Substitutions in a minibinder against an Acetobacter okinawensis sigma factor

The target is a sigma factor from Acetobacter okinawensis, or possibly one domain of it.

Target sequence: MTSWSTLLTTLFRSEQRKVEALARRKCTDPEQAADVMQDAFMGLSRLAEPDAVNNPGRLLFTTALAFCPR

Starting binder sequence: SLEEVISFAEDFKEWIDKNIGKEDIKKEFISRLSKLIKLLIENAKELDEDFVDVLVYIAEQKLKRYKNSSDLKKRILIAKKVKTLLDLVIDEAN

Predicted complex (target, then binder):
């Protein structure tokens, strides 16, 4: 069984560039666009019930894009 | 390996000492890294080295942003995020 930290690390490394590129198109603050994946990783590292997550990749993706300010 | 993580943490302490000028923030980060190193030396348990590497990488990127920022509100926010990251690494090492 792969641990949450291992799975999250794998997703961070494989998805970082893609997520940050999409964030640059959506965020009005370029500094926040550079940070969204880092902030999502930090937040999801503290997740209380990671076993309840059906699609960790989608969760990381949507969490990161939620950090884009309007 | 454990030895590589400890070496990285020692290098990170040196970088903070040389590059972060505000003494209370510098001392806070160095204190956390010293606690991490002590825990790593004392604890022979398994460590998810890849997870810790990502957390440390993120801390380094945020500290570079901190060093380069002149906006006090942004610097305070970045410092809080770095403290959270270091606490996550310490928790992983326990």

All structures and binding outcomes described here are computed, and none has been measured.

1. Ile58→Leu, in helix 3 of the binder, is predicted to be strongly deleterious. The isoleucine packs against target Phe12, Gln38 and Phe41, whereas the mutant cannot be placed reliably on the target. Leucine has the same size and similar hydrophobicity but branches further from the backbone, so this site probably reads side-chain shape closely. The starting design remains the running best.

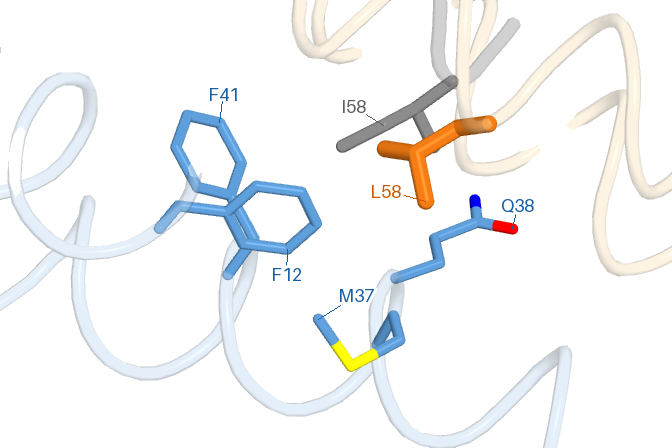
Ile58→Leu near target Phe12, Gln38 and Phe41, with the old side chain gray, the new one orange and target residues blue. Here and below, any dashes link polar atoms that lie close in one sampled model; only those that persist from model to model count as bonds in the text.

2. Asp50→Leu/Phe51→Tyr/Tyr57→Arg/Arg65→Gln is expected to hurt badly, and no dependable complex emerges. Along helix 3, Asp50 pairs with target Arg13, Phe51 lies against target Ser5, Phe41 and Ser45, Tyr57 against target Phe12, and Arg65 pairs with target Asp35. Leucine and glutamine cannot keep those salt bridges, which may be the problem, but no substitution is tested alone.

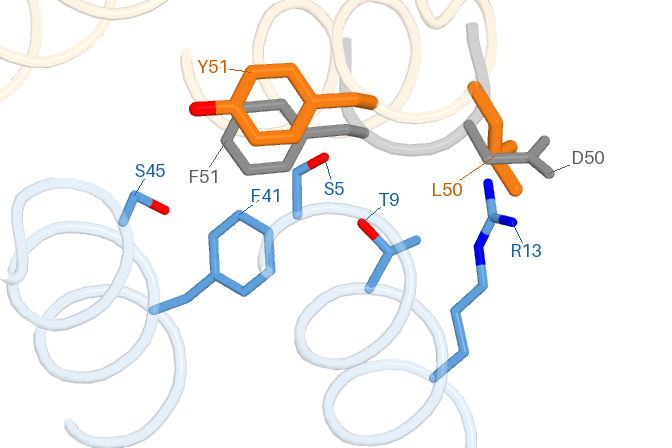
Phe51→Tyr and Asp50→Leu overlaid on the earlier pose, with target Ser5, Arg13, Phe41 and Ser45.

3. With Lys81→Gln, in helix 4, the modelled interaction gets stronger. The lysine forms a salt bridge with target Asp39; the glutamine gives that up and packs against target Met42. Binder Lys62 also loses its hydrogen bond to target Gln38. Since Lys62 already pairs with Asp39, a second positive charge there may be worth less than covering the nonpolar methionine. This mutant becomes the running best.

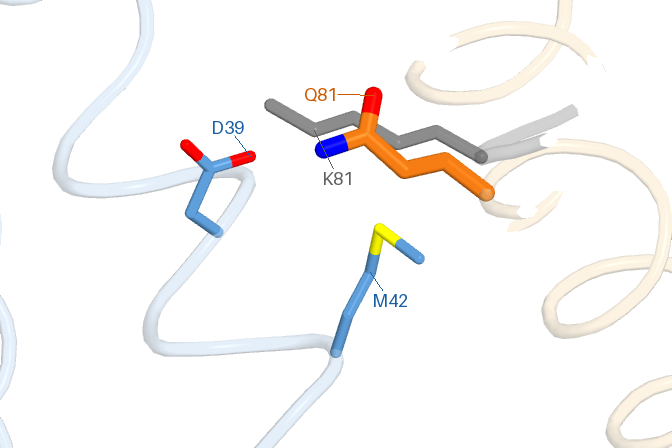
Lys81→Gln beside target Asp39 and Met42.

4. Lys62→Phe makes the modelled interaction much weaker, leaving no trustworthy pose. In the running best this helix 3 lysine forms salt bridges with target Asp35 and Asp39. A phenyl ring offers those carboxylates neither charge nor hydrogen bonds, and with Lys81 already gone, Asp39 is probably left without a partner. Lys62 stays.

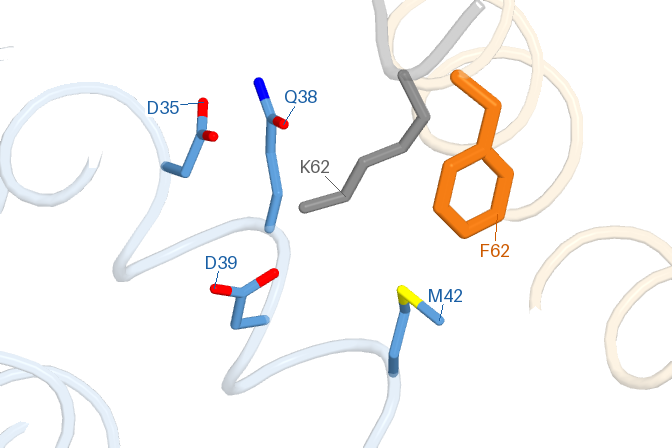
Lys62→Phe overlaid on the earlier pose, with target Asp35, Gln38, Asp39 and Met42.

5. Asp48→Asn, in the loop before helix 3, is expected to help. The aspartate hydrogen-bonds to target Ser5 and Thr6, while the asparagine keeps only the bond to Thr6, so the contacts do not explain the gain. Possibly a neutral amide is easier to shield from water than a carboxylate at this uncharged site. The running best now carries Asn48 and Gln81.

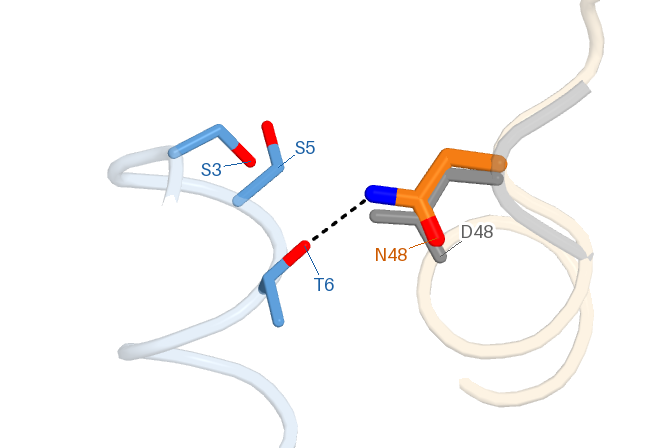
Asp48→Asn beside target Ser3, Ser5 and Thr6.

6. For Lys38→Gly/Asn48→Gly/Phe51→Tyr/Lys83→Glu, the prediction is strongly deleterious. The binder shifts on the target. Gly48 loses the hydrogen bond to target Thr6, and Tyr51 retains target Phe41 but not the phenylalanine's contacts with target Ser5 and Ser45. Binder Leu55, Arg65 and Thr84 also lose contacts, with target Phe41, the Glu31 backbone and Arg46 respectively. Binder positions 38 and 83 make no lasting contact before or after, although glycine at 38 could loosen helix 2. The mutant is set aside.

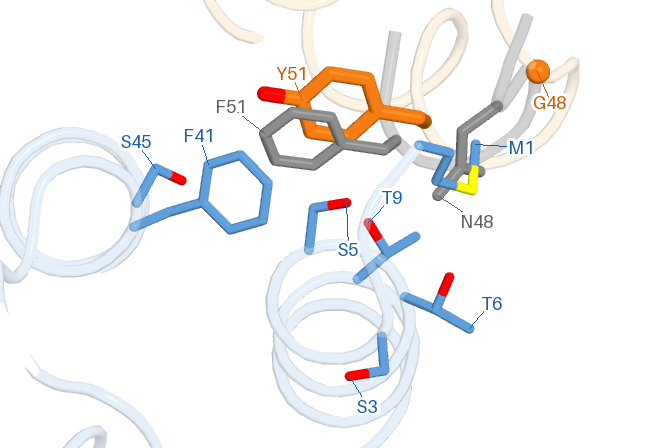
Phe51→Tyr and Asn48→Gly with target Ser5, Thr6, Phe41 and Ser45.

7. Val54→Trp/Leu55→Tyr/Lys62→His/Gln81→Val is expected to hurt severely, and the binder finds no convincing placement. Val54 sits against target Phe12 and Phe41, and Leu55 against the same Phe41, so large rings at both positions may overfill this patch. Histidine is also a shorter, mostly neutral replacement for the lysine paired with target Asp39, and valine may not reach target Met42 as Gln81 does. The running best is unchanged.

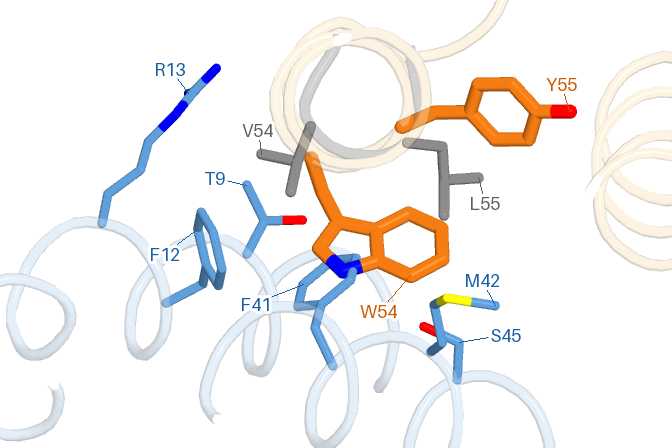
Val54→Trp and Leu55→Tyr overlaid on the earlier pose, with target Phe12, Arg13 and Phe41.

8. Under Asn48→Ala/Leu55→Phe/Arg65→Ala/Gln81→Asn, the modelled interaction gets far weaker and the pose becomes uncertain. Arg65 packs against target Glu31, hydrogen-bonds to its backbone and pairs with target Asp35, a role alanine cannot fill. Alanine at 48 likewise has no group to bond with target Thr6. These losses are plausible causes, though the bulkier residue beside target Phe41 and the shorter one beside target Met42 may contribute.

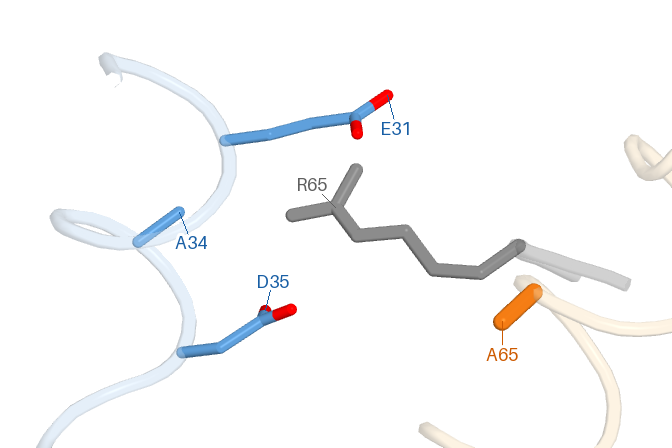
Arg65→Ala overlaid on the earlier pose, with target Glu31, Ala34 and Asp35.

9. Asn48→Tyr/Phe51→Tyr/Asp53→Asn/Leu55→Arg is predicted to be highly deleterious, with no reliable binding mode. Leu55 and Phe51 both rest on target Phe41, and arginine would bring a charge into that nonpolar contact. Tyrosine at 48 replaces the small amide bonded to target Thr6, while Asp53 only grazes target Arg13 to begin with. Which substitution matters most is unresolved.

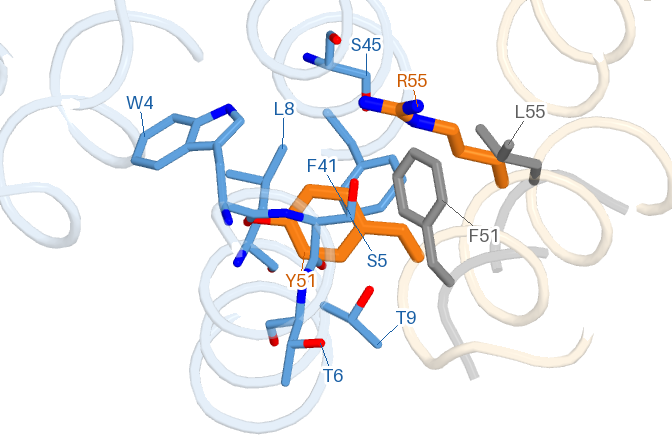
Phe51→Tyr and Leu55→Arg overlaid on the earlier pose, with target Ser5, Phe41 and Ser45.

10. Asp50→Gln/Gln61→Asn/Gln81→Asp/Glu92→Asn is expected to hurt a great deal, and the complex is no longer well defined. Neutralizing Asp50 removes its salt bridge with target Arg13, and shortening Gln61 may pull it away from target Gln38. Aspartate at 81 would put a negative charge against target Met42 and near target Asp39, where repulsion seems likely. Glu92 has only a marginal contact with target Ser5 to lose.

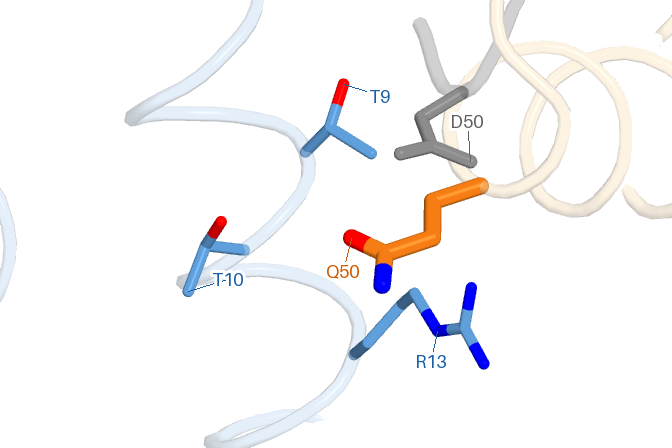
Asp50→Gln beside target Thr9, Thr10 and Arg13.

11. With Asn48→Thr/Val54→Ala/Tyr57→Phe/Ile58→Asn, the modelled interaction weakens sharply and no credible pose remains. Val54 and Ile58 together cover target Phe12, Gln38, Phe41 and Met42. Shrinking one and making the other polar probably leaves that largely hydrophobic surface poorly packed. Asn48 had been bonded to target Thr6, while Tyr57 only brushes target Phe12, Gln16 and Gln38 in the running best, which stays in place.

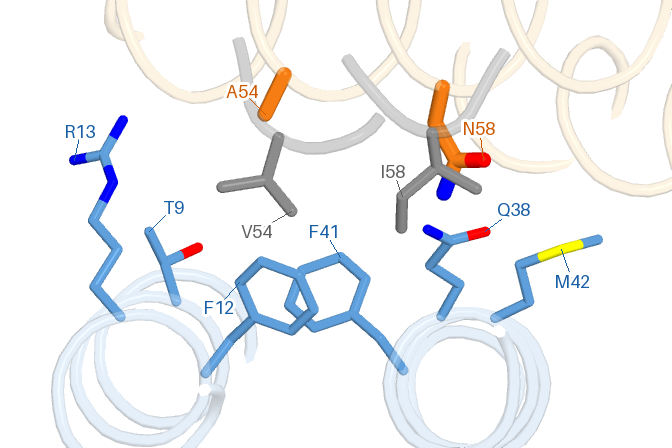
Ile58→Asn and Val54→Ala overlaid on the earlier pose, with target Phe12, Gln38, Phe41 and Met42.

12. Phe51→Ser/Tyr57→Gln/Thr84→Leu/Leu88→Ile is predicted to be very deleterious, and the binder's position cannot be pinned down. Serine removes the ring that lies against target Ser5, Phe41 and Ser45, and glutamine removes the lightly engaged ring at 57. On helix 4, Thr84 packs against target Met42 and Arg46, and Leu88 against target Ser45 and Arg46. Reshaping both may disturb that fit, but their effect cannot be separated from the loss of the aromatics.

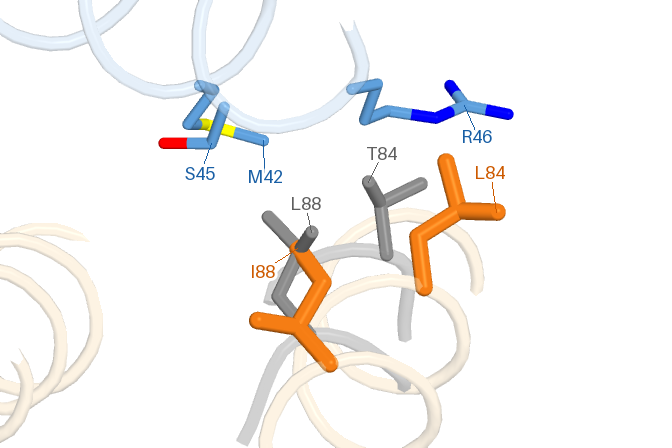
Leu88→Ile and Thr84→Leu overlaid on the earlier pose, with target Met42, Ser45 and Arg46.

13. Val54→Leu/Ile58→Ser/Arg65→His/Thr84→Tyr is expected to hurt heavily, giving no dependable complex. Serine is too small and polar to mimic Ile58 on target Gln38, Phe41 and Met42, and histidine probably cannot match the reach of Arg65 toward target Glu31 and Asp35. The other substitutions add bulk where Val54 meets target Phe12 and Phe41 and where Thr84 meets target Met42 and Arg46. None is carried forward.

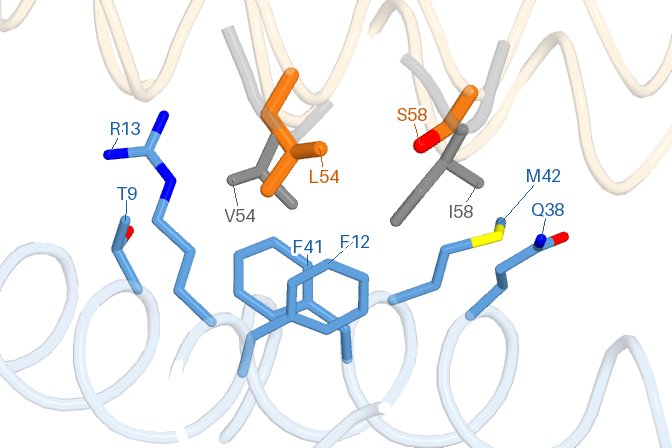
Val54→Leu and Ile58→Ser overlaid on the earlier pose, with target Phe12, Gln38, Phe41 and Met42.

14. For Asp50→Gln/Asp53→Trp/Leu55→Tyr/Gln81→Val, the modelled interaction gets much weaker, without a settled pose. Both aspartates near target Arg13 disappear, the salt-bridged Asp50 and the loosely touching Asp53, which may leave the arginine uncompensated. The Leu55 contact with target Phe41 and the Gln81 contact with target Met42 are altered too, so charge need not be the whole explanation.

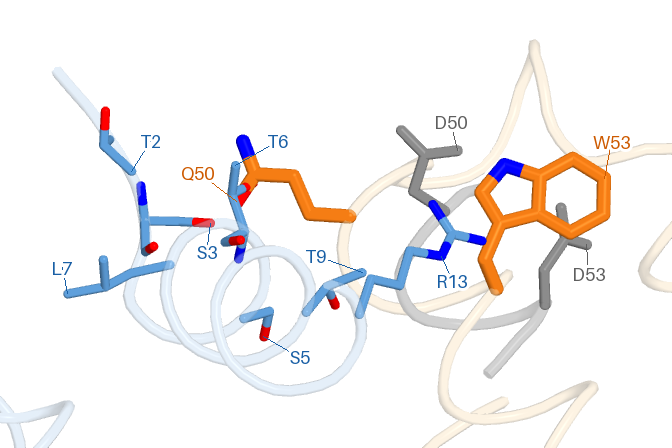
Asp50→Gln and Asp53→Trp overlaid on the earlier pose, with target Thr6, Thr9 and Arg13.

15. Ile20→Lys/Phe51→Tyr/Asp53→Glu/Gln81→Trp is predicted to be beneficial. Tyr51 keeps the ring against target Ser5 and Phe41 and now hydrogen-bonds to target Ser45. Glu53, a methylene longer than aspartate, turns a glancing contact with target Arg13 into a salt bridge. Trp81 spreads beyond target Met42 to target Asp39 and Phe67, while loop position 20 stays out of steady contact. Elsewhere, binder Tyr57 gains a hydrogen bond to target Gln16, Asp87 a salt bridge with target Arg46, and Leu88 packing on target Met42; binder Leu55 and Thr84 lose their packing on target Phe41 and Met42 respectively. No single substitution can take the credit, and Tyr51 also appears in mutants 2, 6 and 9, so its value may depend on its neighbors. All four enter the running best.

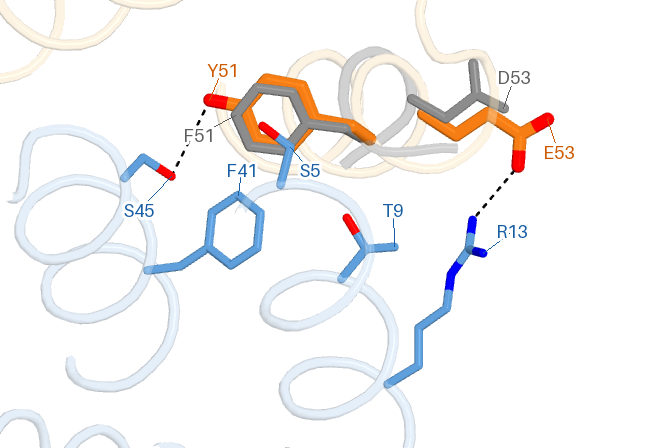
Phe51→Tyr and Asp53→Glu with target Ser5, Arg13, Phe41 and Ser45.

16. Asn48→Val/Tyr57→Asp/Ile58→Leu/Lys62→Glu is expected to hurt greatly, and no reliable pose is found. Valine cannot supply the side-chain hydrogen bond to target Thr6, and aspartate removes the ring that packs on target Phe12 and carries a hydroxyl to target Gln16. Glutamate at 62 would face target Asp39 with a like charge. Leucine at 58, by target Gln38, Phe41 and Met42, was already unfavorable alone in mutant 1. The running best holds.

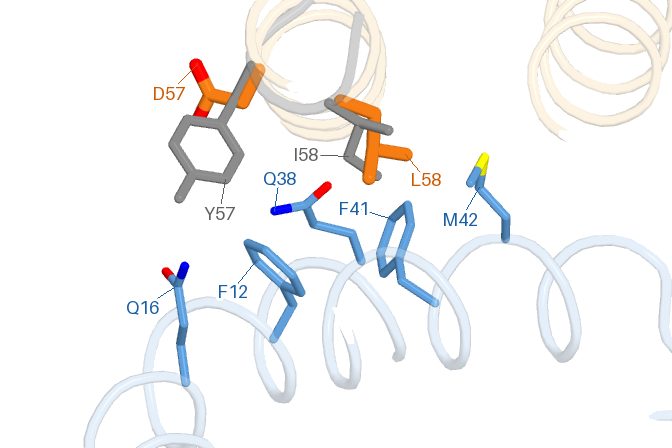
Ile58→Leu and Tyr57→Asp overlaid on the earlier pose, with target Phe12, Gln16, Gln38 and Phe41.

17. Val54→Pro leaves the modelled interaction far weaker, with no clear binding mode. Valine packs against target Phe12 and Phe41 from within helix 3. Proline lacks the backbone NH needed for helical hydrogen bonding, so it probably distorts the helix that carries most of the interface, besides changing the local packing. Val54 is retained.

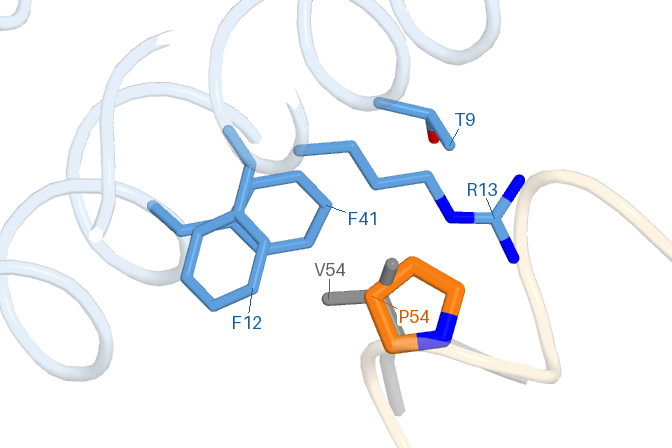
Val54→Pro overlaid on the earlier pose, with target Phe12, Arg13 and Phe41.

The best design overall is mutant 15, which differs from the start by Ile20→Lys/Asp48→Asn/Phe51→Tyr/Asp53→Glu/Lys81→Trp. It is predicted to bind far better than the starting design, through a confidently modelled interface.

Final binder sequence: SLEEVISFAEDFKEWIDKNKGKEDIKKEFISRLSKLIKLLIENAKELNEDYVEVLVYIAEQKLKRYKNSSDLKKRILIAKWVKTLLDLVIDEAN

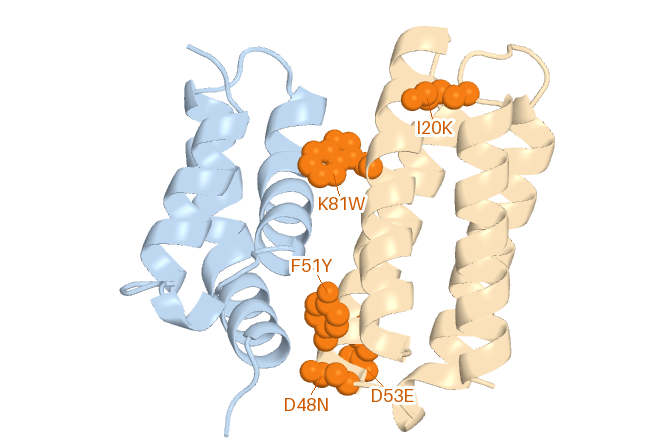
The final complex, with the target pale blue, the binder pale orange and side chains that differ from the start as orange spheres.

The predictions favor a binder that covers target Phe12, Phe41 and Met42 with closely fitted side chains from helices 3 and 4. That means Val54 and Ile58 at the center, aromatic rings at 51 and 57 whose hydroxyls reach target Ser45 and Gln16, and Leu85 and Leu88 on the methionine. At binder position 81, packing on target Met42 appears preferable to a salt bridge: glutamine improves on lysine alone, and tryptophan belongs to the best combination.

Around this core, the models favor complementary charge. Binder Asp50 and Glu53 meet target Arg13, Asp87 meets target Arg46, and Lys62, Arg65 and Lys74 meet target Asp39, Asp35 and Glu31 respectively. At loop position 48, neutral asparagine bonded to target Thr6 is preferred to aspartate.

The clearest things to avoid, each predicted to be costly by itself, are leucine at binder position 58, phenylalanine in place of Lys62 and proline at 54. Polar or oversized residues at 54, 55 and 58, and removal of Asp50 or Arg65, also look unfavorable, though that evidence comes only from combined substitutions.